The starting design is a 64-residue minibinder against aminoalkylphosphonic acid N-acetyltransferase from an unclassified Ferrovum. It lays two helices against the target and extends an acidic tail across the neighboring surface.

Target sequence: MDMIAITGADRSIIREDLLTLAESLHRTLRPNIPSPYSESMREVFQTGAEMAVAMEDNVLCGLVVFRITTNTMVGRKIYSEDLVADPKAPVKGVGHLMMDYLKEVGRQRGCVSIELESGTQREQAHRFYFKEGFVIKAFGFKQSLKD

Starting binder: MSEEEINDALLAEYHEAMRRIIDGGRDGSLSVEEILKLMRKVLRLSRILSARMAGEDDDDEALQ

A model of the two together, with the target as the first chain:
Amino acid sequence: MDMIAITGADRSIIREDLLTLAESLHRTLRPNIPSPYSESMREVFQTGAEMAVAMEDNVLCGLVVFRITTNTMVGRKIYSEDLVADPKAPVKGVGHLMMDYLKEVGRQRGCVSIELESGTQREQAHRFYFKEGFVIKAFGFKQSLKD
Amino acid sequence: MSEEEINDALLAEYHEAMRRIIDGGRDGSLSVEEILKLMRKVLRLSRILSARMAGEDDDDEALQ
């Protein structure tokens, strides 16, 4: 099982075939991504996001969308925006593989931390993150700006 | 209790505390002080769960 980047330098799409393949799995986590999917993802990448997929024998097993940022709280960090494994994948350990990939990318690019947010309702995801060694460090507060 | 049963009980307590923060904050049924106490509990449980479960075999479903 291998991780394959969909985004390249300057956040261009270097594997449009895999981006197209990723849509149905991605929508299990994010059903409301505007159509057409490829245009929406191109806009997301242009803001600095990157994407990779986990593949086994030409079968899509999982995907990650992430970004590397620098802020005044922690410095340089890698942030996982989307991490989803296909429960129908022919292999086990897809989530761990993708998490190891993100940690290695972060280390290679000088990140001091890996961070994410997970919806409060996603109990199995939280179990997974505890198994991966994550702790809660902060609470997110949200207010809608739509009138 | 087995280690798995202990972890499941701690996870249940963690999720219940989180649910109380969300529901009690939304409907006003908890005071600010009660919510802050629950937030501290969630943070404590997070550290306990991470320390106990880190490195265990993964479930194959990871949805963020």

The binder's first helix, including Leu11, Tyr14 and His15, faces the target helix bearing Glu123, His126, Arg127 and Phe130. Its second helix runs from target Phe139 past Ile136 to Phe130, and the tail reaches target Lys131, Lys92 and the strand around Leu83.

All structures and binding effects here are computed, not measured. Each variant is built on and compared with the baseline, the best design so far. Mutations always refer to the binder.

## Variant 1

Relative to the baseline, Leu11Gln, Val42Ile, Met53Ser and Asp57Tyr together make a much poorer predicted binder. The variant cannot be placed reliably on the target. Leu11 and Met53 both cover target Phe130 in the baseline, so polar replacements may remove useful hydrophobic contact, though no mutation is isolated.

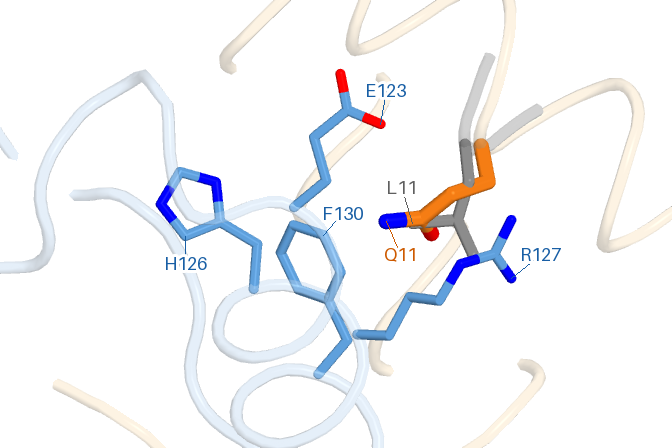
Leu11Gln near target Glu123, His126, Arg127 and Phe130, with the old side chain gray, the new one orange and target residues blue. Throughout, dashed lines are the polar contacts of just the one model drawn; the text follows the consensus of the predictions, so the two can differ.

## Variant 2

On this prediction, Tyr14His would make binding much weaker. Tyrosine hydrogen-bonds to target His126 and lies against His126, Phe130 and Ile136; histidine keeps only Phe130. Binder His15 picks up a hydrogen bond to His126, but this apparently cannot make up for the smaller ring's lost reach.

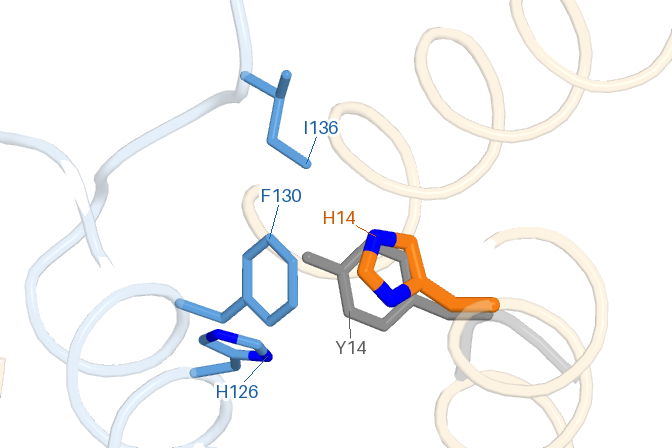
Tyr14His beside target His126, Phe130 and Ile136.

## Variant 3

Predicted binding by the His15Phe variant surpasses that of the baseline. Both rings rest on target Glu123 and His126, and the more hydrophobic phenylalanine may bury that surface more favorably. Elsewhere, binder Leu63 gains contact with target Ala125, while Tyr14 stops packing against His126 but keeps its hydrogen bond. His15Phe is carried forward.

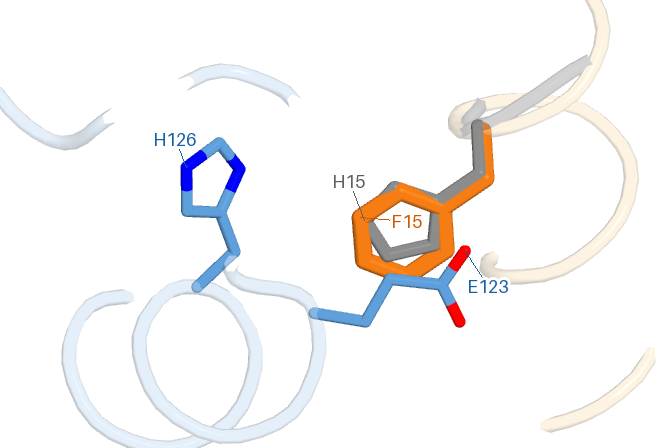
His15Phe beside target Glu123 and His126.

## Variant 4

Tyr14His, now alongside Phe15, is predicted to be unfavorable for binding. This time histidine keeps the hydrogen bond to target His126 as well as the Phe130 contact, but again misses Ile136. Binder Leu63 also leaves target Ala125 and Phe128. The hydrogen bond alone therefore seems insufficient to replace tyrosine.

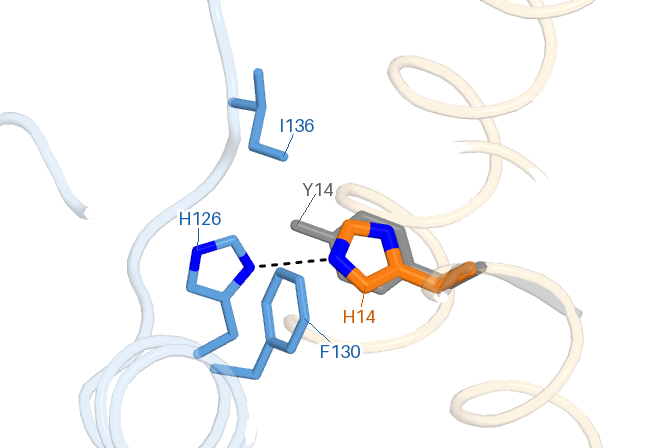
Tyr14His with target His126, Phe130 and Ile136.

## Variant 5

Compared with the baseline, Met39Glu with Leu49Ala gives a poorer binder in the model. The positions still touch target Phe139 and Phe130 respectively, although binder Leu63 loses target Ala125. A carboxylate is a poor partner for an aromatic face and alanine covers little of one, so either mutation could be responsible.

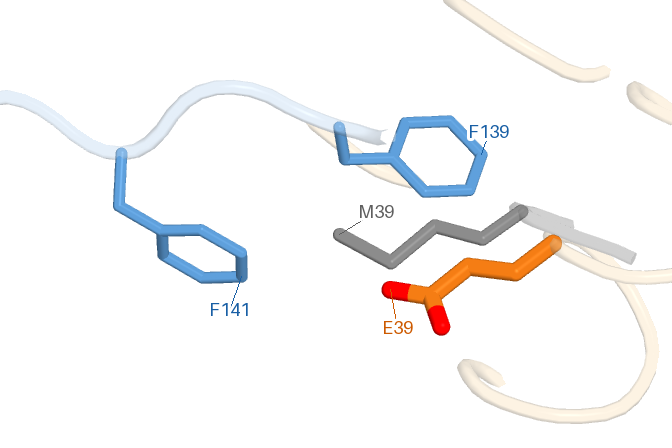
Met39Glu near target Phe139 and Phe141.

## Variant 6

Leu11Met, Tyr14Leu, Leu43Ala and Leu63Val would together make binding much weaker, by this prediction. Met11 retains leucine's contacts, but Leu14 keeps only target Phe130, and Ala43 loses Phe139 and only grazes Ile136. Val63 gives up a backbone hydrogen bond to target Ala85 and close contact with Gln124, Ala125 and Phe128. Shrinking several interface side chains at once probably leaves gaps.

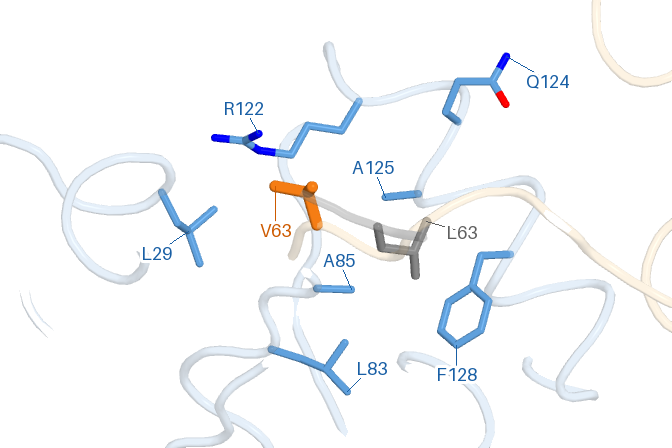
Leu63Val among target Leu29, Leu83, Ala85, Gln124, Ala125 and Phe128.

## Variant 7

With Leu43Val, Ser46Asp, Met53Leu and Glu61Ser, computed binding trails the baseline by a wide margin. No dependable bound arrangement emerges. Ser46 normally sits against target Phe130 and Ile136 and hydrogen-bonds to the Ile136 backbone. Burying a charge there could be costly, but the other mutations may contribute.

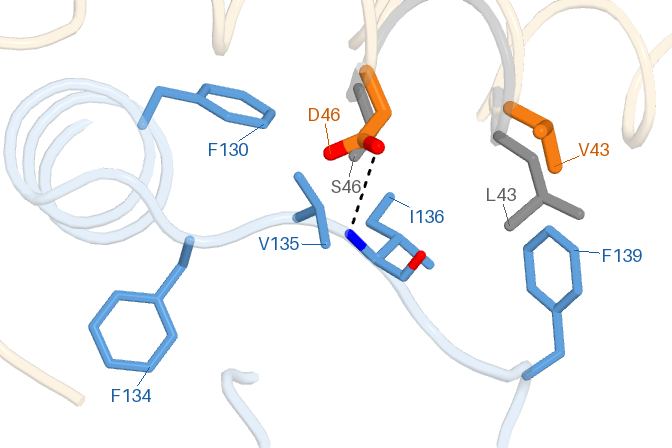
Ser46Asp and Leu43Val near target Phe130, Val135, Ile136 and Phe139.

## Variant 8

Leu49Val is unfavorable for predicted binding. Valine still touches target Phe130, but binder Met53 no longer does. The shorter, beta-branched side chain, also less suited to a helix, may disturb how its neighbors gather around that ring.

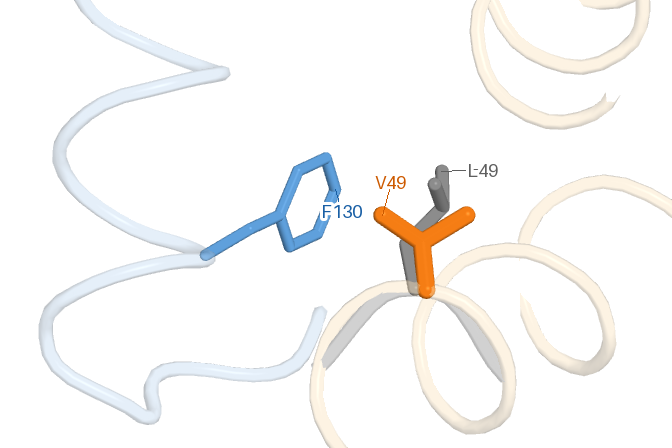
Leu49Val beside target Phe130.

## Variant 9

Against the baseline, Met18Phe, Ser50His, Met53Phe and Glu56Asp yield a much poorer predicted binder. Its position on the target is uncertain. Three mutations introduce rings, one replacing the small serine that hydrogen-bonds to the backbone of target Gly133 and Phe134. Crowding is plausible, but cannot be assigned to one site.

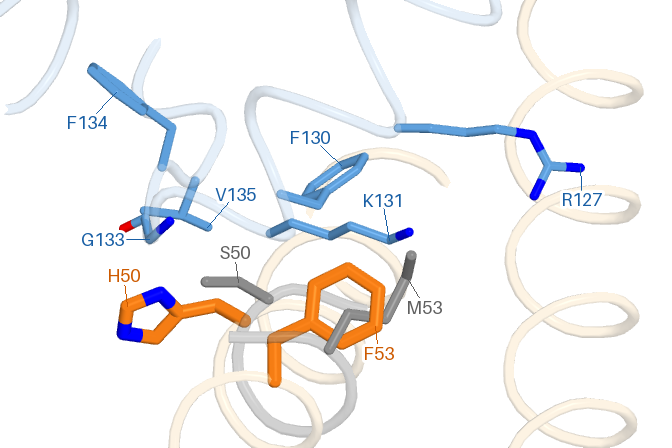
Ser50His and Met53Phe near target Phe130, Lys131, Gly133 and Phe134.

## Variant 10

In the model, Leu11Asn, Phe15Tyr, Arg47Met and Leu49Lys would make binding much weaker. There is no trustworthy complex from which to read new contacts. Both leucines contact target Phe130 in the baseline, so replacing them with an amide and a charge is a likely, though unproven, cause.

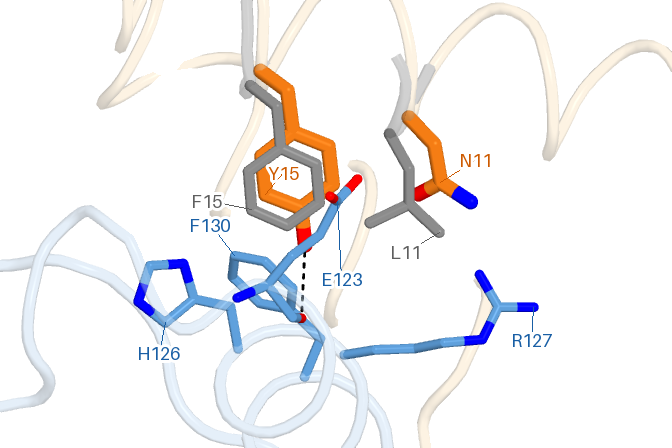
Phe15Tyr and Leu11Asn near target Glu123, His126, Arg127 and Phe130.

## Variant 11

The variant with Arg47Glu and Ala54Lys surpasses the baseline in predicted binding. Glu47 settles against target Val135 and Lys54 against Gly133, where their predecessors made only glancing contact. Closer packing by either may explain the gain, which comes despite loss of the salt bridge from binder Asp8 to target Arg127. Both mutations are carried forward.

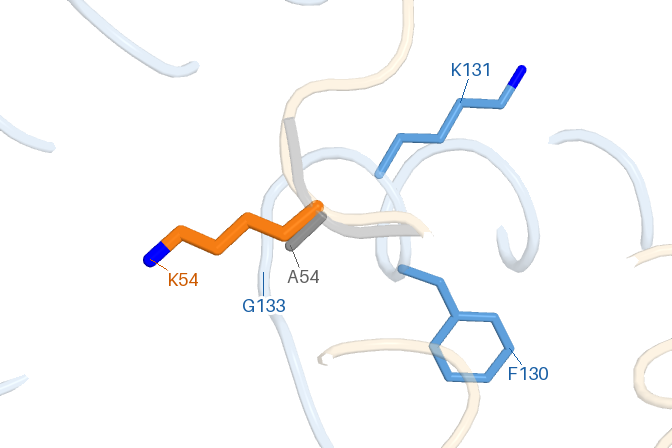
Ala54Lys near target Phe130, Lys131 and Gly133.

## Variant 12

Met18Leu, Leu30Val, Glu56Leu and Leu63Ile are jointly predicted to be favorable for binding. Leu56 lies on target Lys131 as glutamate did, and position 30 has no consistent target contact. Leu18 only brushes target Thr120 and His126, while Ile63 trades packing on Leu83, Gly95 and Phe128 for looser contacts. Binder Tyr14 does regain packing against His126, but the contacts offer no clear explanation. All four join the baseline.

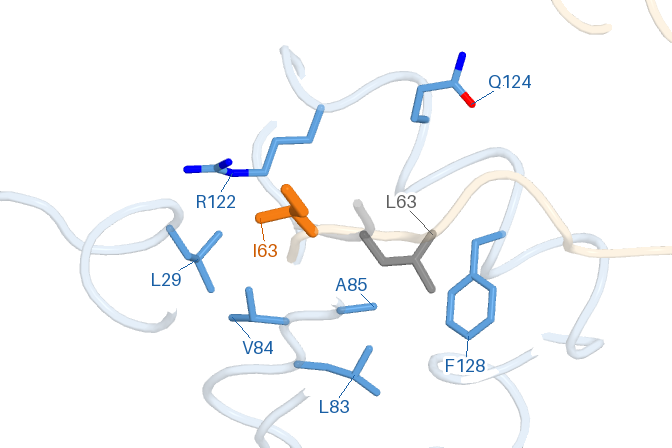
Leu63Ile among target Leu29, Leu83, Val84, Ala85 and Phe128.

## Variant 13

Relative to the baseline, Phe15Ile makes the design a poorer predicted binder. Isoleucine keeps target Glu123 but loses His126, and binder Leu56 comes off target Lys131. Hydrophobicity alone seems insufficient at position 15, where a flat ring spans both Glu123 and His126.

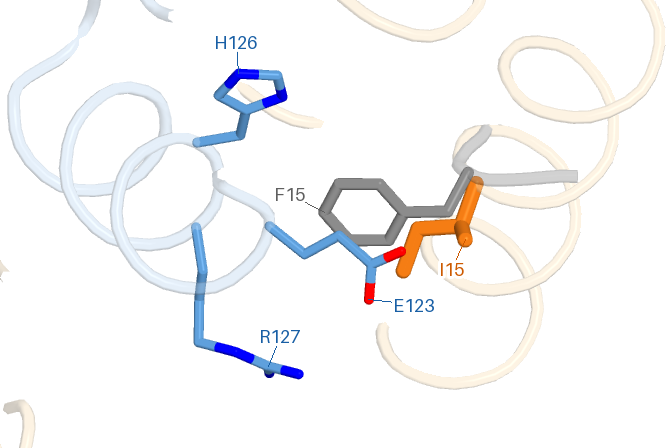
Phe15Ile near target Glu123, His126 and Arg127.

## Variant 14

On this prediction, Asp57Glu with Glu61Arg would leave binding about the same. Position 57 hydrogen-bonds to target Lys131 through its backbone, which either side chain allows. Position 61 only skims target Gln124 before and after, which may explain why reversing its charge is tolerated. Neither mutation is kept.

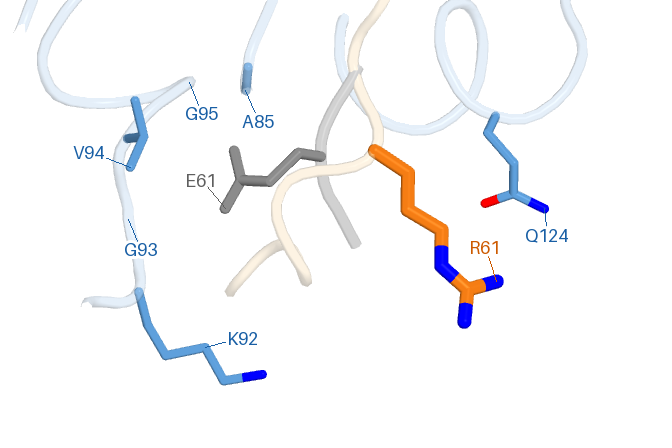
Glu61Arg near target Ala85, Lys92 and Gln124.

## Variant 15

Modelled binding by the Phe15Met and Glu47Asn variant trails that of the baseline. Methionine retains target Glu123 but exchanges His126 for Gln121, and the shorter Asn47 hardly reaches Val135. The first change echoes Phe15Ile, although either could account for the decline.

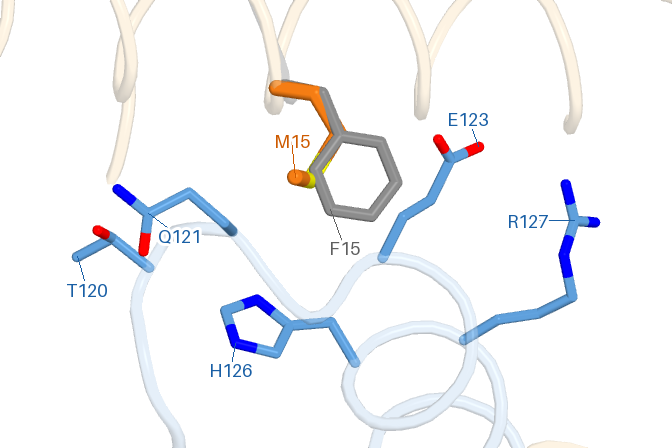
Phe15Met near target Gln121, Glu123 and His126.

## Variant 16

Leu49Phe is predicted to be strongly unfavorable for binding. The ring touches target Phe130, but binder Met53 loses that contact, Ser50 loses its hydrogen bond to the Phe134 backbone, and Tyr14 stops packing against His126. The extra bulk seems to push neighbors out of place. Taken with Leu49Val, this suggests a site fitted closely to leucine.

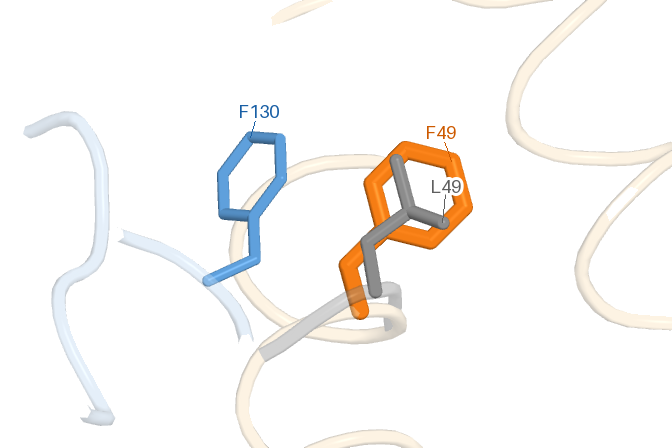
Leu49Phe beside target Phe130.

## Variant 17

Compared with the baseline, Ser50Pro produces a much poorer binder in the model. Proline touches target Phe130 and Gly133 but cannot make serine's hydrogen bonds to the Gly133 and Phe134 backbone, and it may distort the helix. Just downstream, binder Met53 loses Phe130, Lys54 loses Gly133, and Gly55 loses its backbone hydrogen bond to Lys131.

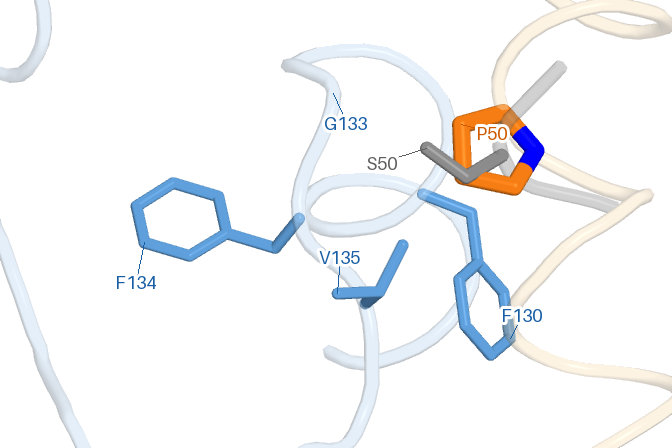
Ser50Pro near target Phe130, Gly133, Phe134 and Val135.

## The resulting design

The best design is variant 12, which carries His15Phe, Met18Leu, Leu30Val, Arg47Glu, Ala54Lys, Glu56Leu and Leu63Ile. It is predicted to bind far better than the starting design, with a confidently modelled interface.

Final binder: MSEEEINDALLAEYFEALRRIIDGGRDGSVSVEEILKLMRKVLRLSEILSARMKGLDDDDEAIQ

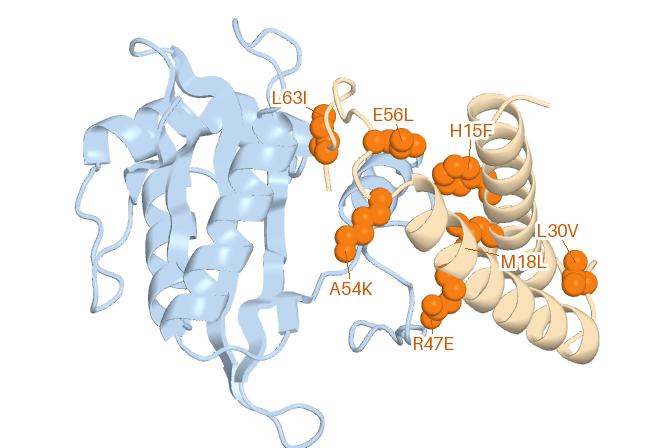
The final complex, with the target pale blue, the binder pale orange and side chains that differ from the start as orange spheres.

## What the target wants

The predictions favor a closely fitted hydrophobic surround for target Phe130, formed by binder Leu11, Tyr14, Leu49 and Met53. Tyr14 also reaches target Ile136 and hydrogen-bonds to His126, while Phe15 spans Glu123 and His126. Position 49 does best with leucine, as both smaller and larger replacements fare worse.

Along the second helix, the favored design has Ser46 and Ser50 hydrogen-bonding to the target backbone, and Met39, Val42 and Leu43 covering target Phe139. Charged Glu47 and Lys54 fit beside target Val135 and Gly133, and tail positions 57 and 61 appear tolerant. Of these positions, only 50 is tested alone.

The predictions argue against shrinking Tyr14, replacing Phe15 with an aliphatic residue, resizing Leu49 or placing proline at 50. More tentatively, since the evidence comes from combined mutations, they disfavor polar replacements for the hydrophobic residues around Phe130, and charge or bulk at the two serines.